Student: The target is a DUF4286 family protein from a Chloroflexota bacterium: MATKKGNGLLMVYSDVAAEDDEEYNRWYNEEHIPERLSIPGVLNAARYEAVQGGPRYLACYELESAETWYSAAWQKWLDEPTEWSKRMSPSVIGTAYIRNLYTRIYPDILSEEIRTIRNVTRSSCGPDVSTRRDRRKI

The starting nanobody, numbered sequentially, is: QVQLVETGGGLVQPGGSLKLSCAASGSTESIDAMGWYRQAPGKQRELVATMLSSGSIISEDSVKGRFTISRDNAKNTVYLQMNSLKPEDTAVYYCNAQAFRYSGGRYWGQGTQVTVSS

Co-folded model of the target and the binder:
């Protein structure tokens, strides 16, 4: 199976005031990222801090497709945020806030399908070849 | 501020057609997506179709081939042509506009009823 499969990318850029920074990062890392990762079609999520340019923060979500953001599951979280999210969301406390939603144009989905087809048709003729056991002990 | 006005709902027999219209007014230059969601009695609101500023279309699989979304940029208006309507399409259809670049950027119309009844 491919480790990354998706045609969608959501990028959320933000700045916050200095006094909000510590709680903003705790909210994002402890509640919000796990919450987003729980949504069907969210494949991966990570946060970044700018070393050049801005806004200072970027949350990057790898999605099955752009449709994932529009799914009922995602929209329900937007309609019914937690109390912490009501206070800490970048749309509420951000001094800058930008979201962009993208669809993948390269490489195309055929490369993902080719890898998937190969995995389905692969056969193994023998027991586990455990050459790595020489390196690892229990 | 963005205001959305839907028109075109109504009562139609199975197999019939309707065309919904949604006109946006106000600060529309920030809008990155416009489209429709629907909510049937006792169900959650769900995506029907949306058109992104890029021209890309996202639509629910159950309506593909039957519903067509289009846009008139000069009028800030999107249309939903609904063909081959089924009783399962009965719902309130809400226009939605989204501005991904700016805070507070989700806007809803008041909804228009579509009823497909034999």
């Amino acid at each position: 199976m491919a480790t990354k499969k998706g045609n969608g990318l959501l990028m959320v850029y933000s700045d916050v005031a200095a006094e909000d920074d510590e709680e903003y990062n705790r909210w994002y890392n402890e509640e919000h990222i796990p919450e987003r990762l729980s949504i069907p079609g969210v494949l991966n999520a990570a946060r970044y801090e700018a070393v050049q340019g801005g806004p200072r923060y970027l949350a990057c979500y790898e999605l099955e497709s752009a449709e994932t953001w529009y799914s009922a599951a995602w929209q329900k979280w937007l309609d019914e945020p937690t109390e912490w999210s009501k206070r800490m969301s970048p749309s509420v406390i951000g001094t800058a806030y930008i979201r962009n939603l993208y669809t993948r144009i390269y490489p195309d989905i055929l490369s993902e399908e080719i890898r998937t087809i190969r995995n389905v048709t692969r056969s193994s003729c023998g027991p586990d070849v455990s050459t790595r056991r020489d390196r690892r002990k229990i | 501020q963005v205001q959305l006005v839907e028109t075109g709902g109504g009562l139609v027999q199975p197999g019939g057609s309707l065309k919904l219209s949604c006109a946006a007014s106000g600060s529309t230059e920030s809008i990155d997506a416009m489209g429709w969601y629907r909510q049937a009695p006792g169900k959650q609101r769900e995506l029907v179709a949306t058109m992104l500023s890029s021209g890309s279309i996202i639509s629910e699989d159950s309506v593909k081939g039957r519903f067509t979304i289009s846009r008139d940029n000069a009028k800030n208006t999107v249309y939903l042509q609904m063909n081959s309507l089924k009783p399962e399409d009965t719902a309130v259809y809400y226009c939605n506009a989204q501005a991904f670049r700016y805070s507070g950027g989700r806007y809803w119309g008041q909804g228009t009823q579509v009823t497909v009844s034999s």

Where does it sit?

Tutor: On the target's helical stretch from A66 to D79, extending toward S91 and strand residues Y97 to L101. All structures and binding effects here are predicted by a model, not measured in a laboratory.

Student: The first trial is Y102→G, in the binder's CDR3, where tyrosine grazes target Y97. Is it a predicted upgrade or downgrade?

Tutor: Neither; a sideways move. Glycine skims target Y97 and R99, and binder S103 stops packing on Y97. The ring apparently contributes little. The starting design remains the reference, our best so far.

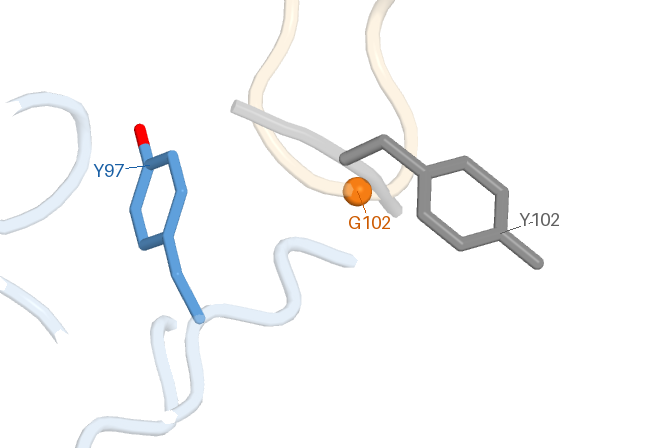
Y102→G beside target Y97, with the old side chain gray, the new orange and target residues blue. Throughout, dashed lines are the polar contacts of just the one model drawn; the text counts only contacts that most of the models share.

Student: Binder R106, in CDR3, hydrogen-bonds to target Q75, packs on L78 and salt-bridges D79. Does R106→P improve predicted binding?

Tutor: Yes, it goes up, making this the reference. Proline keeps only L78, but binder Y37 and R45 reach target A72, and binder Q98 bonds to Q75. That resettling may outweigh the lost salt bridge.

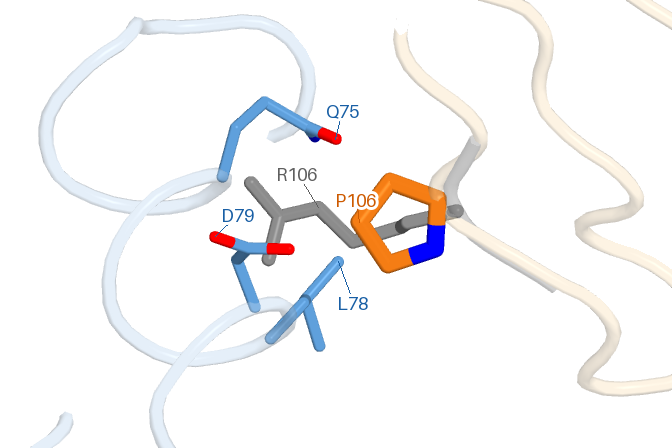
R106→P with target Q75, L78 and D79, the old binder overlaid on the new pose.

Student: Binder A33, in CDR1, brushes target Y70. Q98, in CDR3, packs on W69 and Y70 besides bonding to Q75. What is predicted for A33→I/Q98→E?

Tutor: Decline, and a large one. No reliable pose emerges. Added bulk or a buried charge could be responsible.

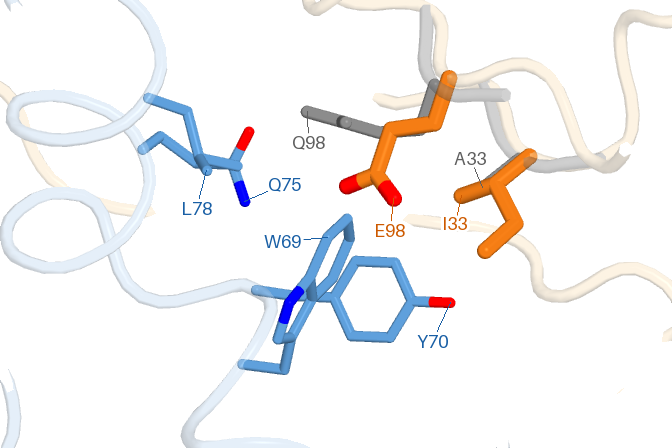
A33→I/Q98→E overlaid on the earlier pose, with target W69, Y70, Q75 and L78.

Student: Binder I58, in CDR2, rests on target E67 and Y70. F100, in CDR3, contacts L10, W69 and R99 through L101, with a backbone hydrogen bond to R99. Is I58→K/F100→V a predicted upgrade or downgrade?

Tutor: A major downgrade, with no dependable placement. Valine probably cannot fill the ring's space, though lysine may share the blame.

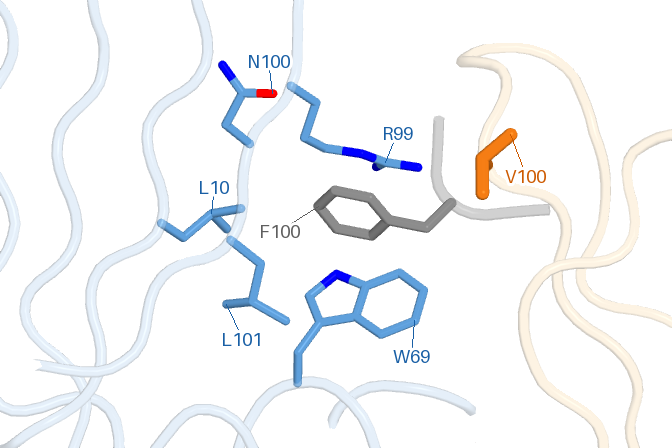
F100→V overlaid on the earlier pose, with target L10, W69 and R99 through L101.

Student: Binder P106 leans on target L78. Does P106→S raise expected binding?

Tutor: No, it falls. Serine bonds to target Q75 but gives up L78, suggesting that nonpolar contact or proline's rigidity matters.

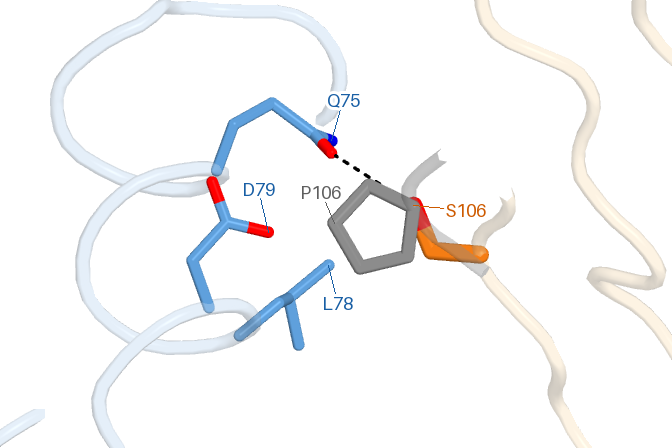
P106→S with target Q75, L78 and D79.

Student: Q98→Y/F100→L replaces the binder's glutamine at target W69, Y70 and Q75, and its ring near L101. What is the predicted consequence?

Tutor: A steep decline, leaving the pose uncertain. Tyrosine may crowd the helix, or leucine may fit less well than a flat ring.

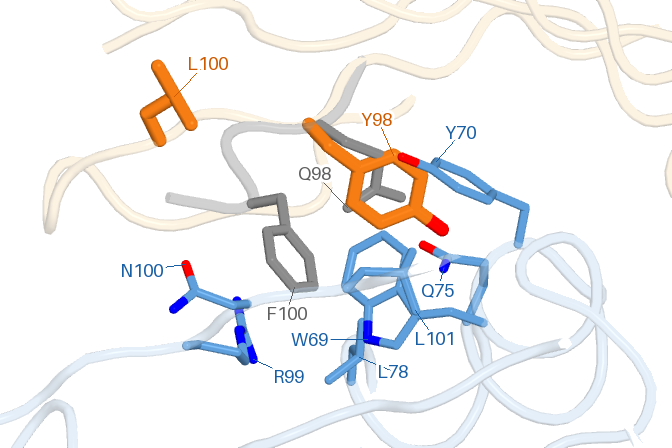
Q98→Y/F100→L overlaid on the earlier pose, with target W69, Y70, Q75, L78 and R99 through L101.

Student: Binder T50, in CDR2, packs on target Y70, which A33 grazes. Is A33→K/T50→K a predicted upgrade or downgrade?

Tutor: A big downgrade, without a convincing pose. Two long, charged side chains probably suit the space around that ring poorly.

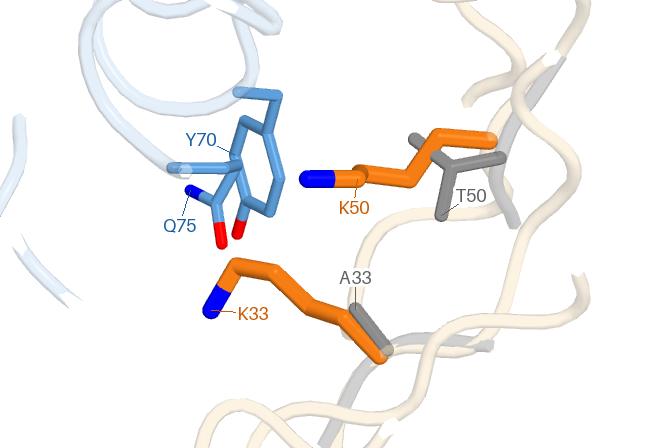
A33→K/T50→K overlaid on the earlier pose, with target Y70 and Q75.

Student: Does Q98→K alone, at the contact with target W69, Y70 and Q75, help predicted binding?

Tutor: No, it is far worse, and the nanobody cannot be placed with confidence. Glutamine's neutral amide both donates and accepts hydrogen bonds; lysine only donates, and likely buries a charge.

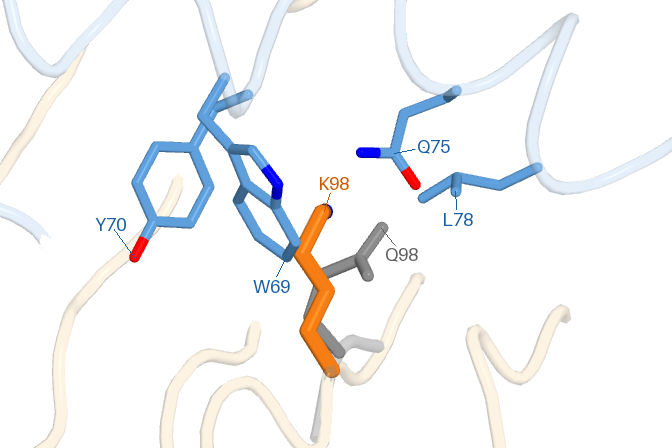
Q98→K with target W69, Y70, Q75 and L78.

Student: Binder L52, in CDR2, lies against target Y70. The forecast for L52→P?

Tutor: Decline, a sharp one. Proline still touches Y70, but the binder's Y37 loses target A72 and its S103 loses a hydrogen bond to Y97. Other contacts appear, so the cause is unclear; proline may distort CDR2.

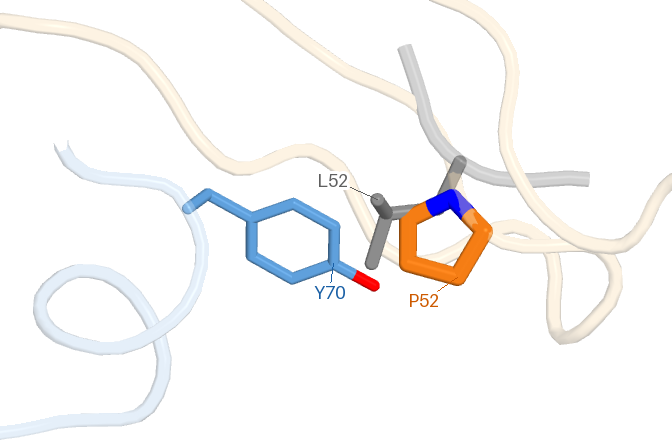
L52→P beside target Y70.

Student: Binder T50 touches target Y70, while S103, in CDR3, bonds to Y97. Is T50→V/S103→E a predicted upgrade or downgrade?

Tutor: An upgrade, and the new reference. Valine keeps Y70, glutamate bonds to target S91 and packs on S91 and Y97, and binder Q98 gains a bond to W69. A more nonpolar surface at 50 or longer reach at 103 could explain it.

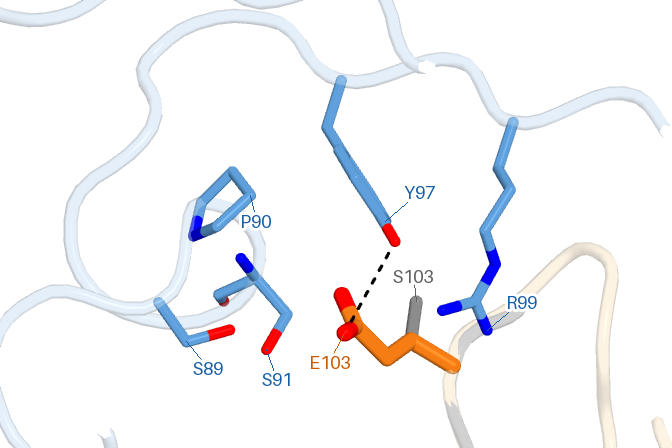
S103→E with target S89, P90, S91, Y97 and R99.

Student: With binder L52 on target Y70 and E103 bonded to S91, does L52→Y/E103→H improve predicted binding?

Tutor: No, it drops greatly, and no trustworthy pose remains. Tyrosine may be too bulky, or histidine may miss S91.

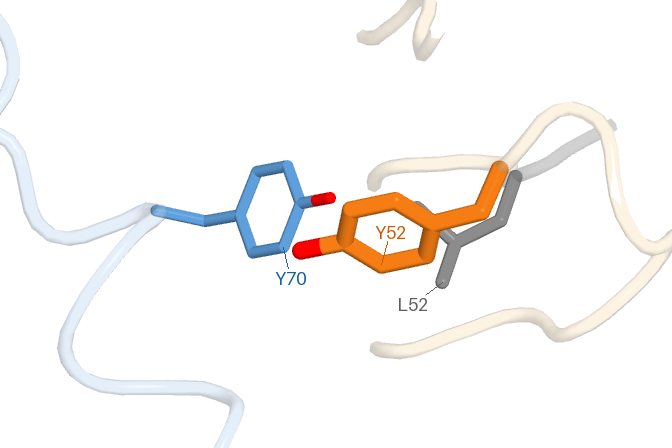
L52→Y overlaid on the earlier pose, beside target Y70.

Student: A33→L/F100→D changes the binder's light touch on target Y70 and its ring among L10, W69 and L101. What is the expected consequence?

Tutor: A severe decline, with the placement unresolved. Aspartate plausibly clashes with that hydrophobic setting, but leucine's effect cannot be separated out.

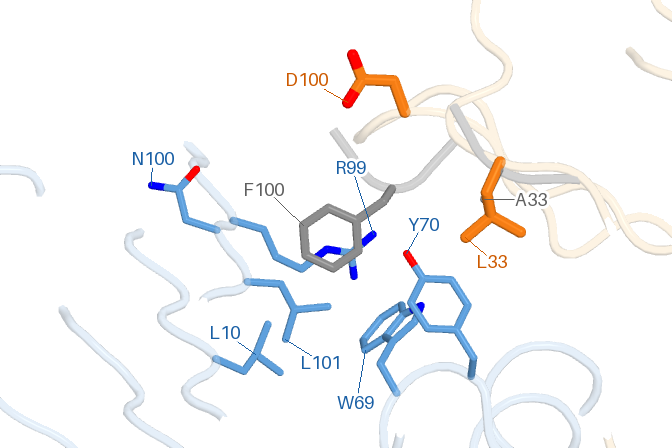
A33→L/F100→D overlaid on the earlier pose, with target L10, W69, Y70 and R99 through L101.

Student: Binder I58 packs on target E67 and Y70, and P106 now on L78 and D79. Is I58→G/P106→R a predicted upgrade or downgrade?

Tutor: An upgrade, which becomes the reference. Arginine bonds to target Q75, including its backbone, packs on L78 and salt-bridges D79. Glycine hardly reaches E67, but binder A33 and L47 settle onto Y70, perhaps using the freed space. Proline beat arginine earlier, so either glycine drives the gain or arginine's value depends on its surroundings.

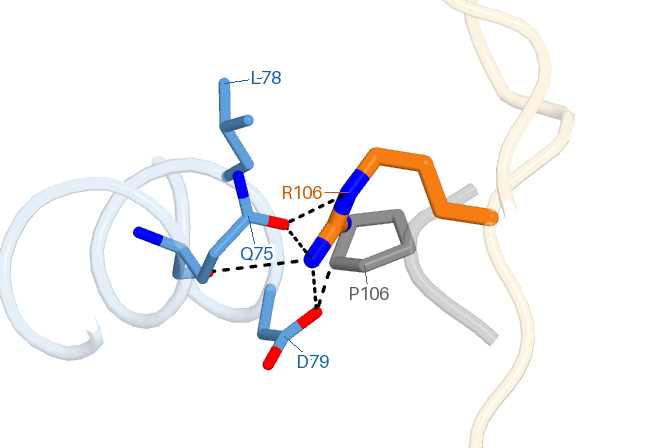
P106→R with target Q75, L78 and D79.

Student: Binder Q98 bonds to target W69 and Q75, and F100 still sits near L101. Does Q98→L/F100→E strengthen predicted binding?

Tutor: No, it weakens drastically, with no credible pose. Leucine cannot make those bonds and glutamate brings charge into a nonpolar patch; either might suffice.

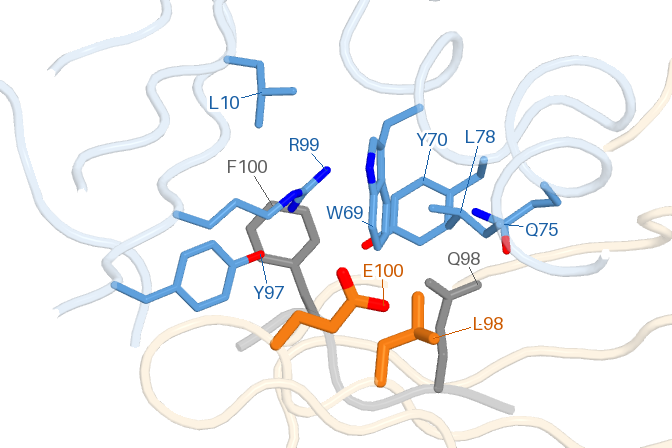
Q98→L/F100→E with target L10, W69, Y70, Q75, L78, Y97 and R99.

Student: L52→Y/R106→G alters the binder's contact with target Y70 and its hold on Q75, L78 and D79. A verdict on the prediction?

Tutor: Decline, by a wide margin. The pose moves. Tyrosine packs on target A66 and Y70 and bonds to E67, while glycine makes no lasting contact. The new contacts seem unable to offset what is lost.

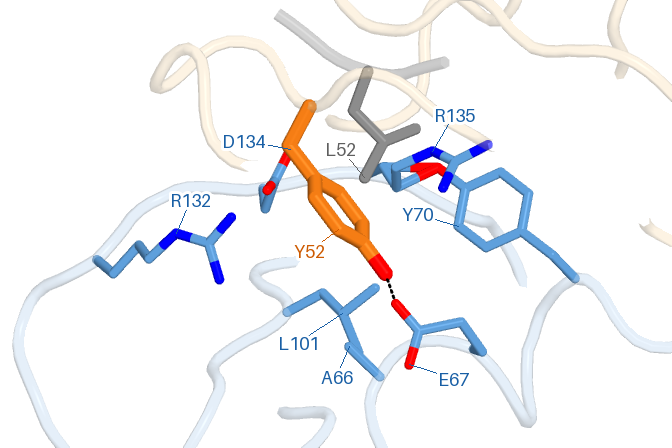
L52→Y with target A66, E67, Y70, L101, R132, D134 and R135.

Student: Is R106→Y alone, facing target Q75, L78 and D79, a predicted upgrade or downgrade?

Tutor: A large downgrade, with an uncertain pose. The ring cannot form the salt bridge, but neither could proline, so its bulk may be the problem.

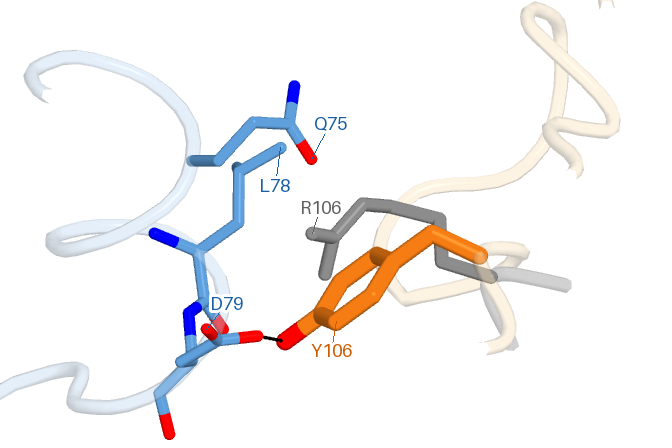
R106→Y with target Q75, L78 and D79.

Student: Does R106→K, at those same contacts, improve predicted binding?

Tutor: No, it is worse. Lysine packs on target Q75 and L78 and keeps the D79 salt bridge, but loses the Q75 hydrogen bonds. Charge alone seems insufficient to match arginine.

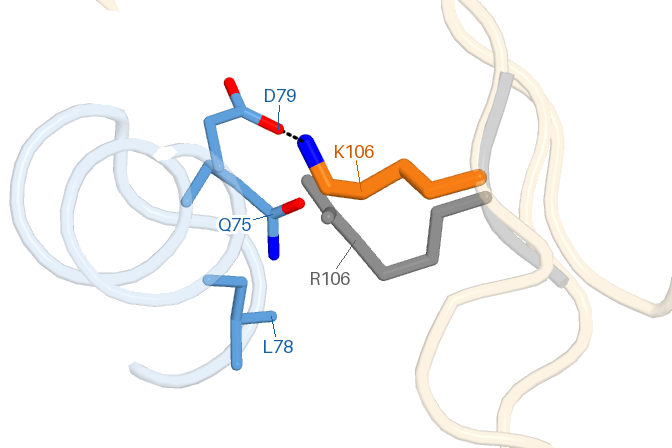
R106→K with target Q75, L78 and D79.

Student: Which design is best overall?

Tutor: The one carrying T50→V/I58→G/S103→E, with R106 restored. It is predicted to bind far better than the start, with a confidently modelled interface: QVQLVETGGGLVQPGGSLKLSCAASGSTESIDAMGWYRQAPGKQRELVAVMLSSGSIGSEDSVKGRFTISRDNAKNTVYLQMNSLKPEDTAVYYCNAQAFRYEGGRYWGQGTQVTVSS

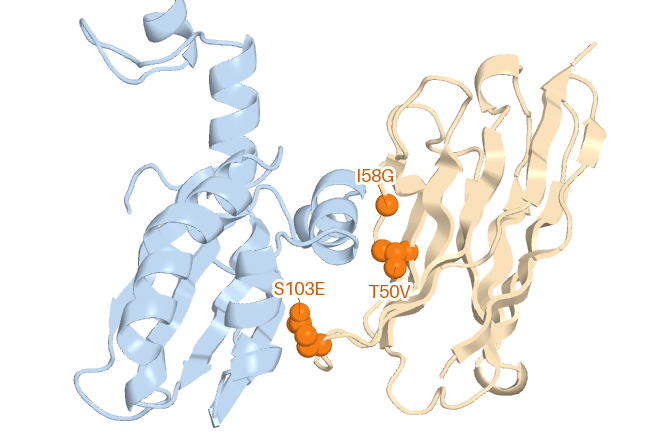
The final complex, target pale blue and binder pale orange, with side chains differing from the start as orange spheres.

Student: What does this target want from a binder?

Tutor: The predictions favor a compact, mostly nonpolar cradle for target Y70, built from binder A33, Y37, L47, V50 and L52. They favor a neutral amide at binder 98 for target W69 and Q75, and phenylalanine at 100 against L10, W69 and L101, although F100 was only replaced alongside other changes.

At binder 106, the better designs all pack on target L78, and in the final setting arginine beats lysine, probably through its bonds to Q75. Glycine at 58 and glutamate at 103, reaching target S91, belong to favored pairs, with their individual effects unknown.

The predictions argue against lysine at 98, proline at 52 and tyrosine at 106 and, less certainly, against bulk or charge around target Y70 and smaller or acidic replacements for binder F100.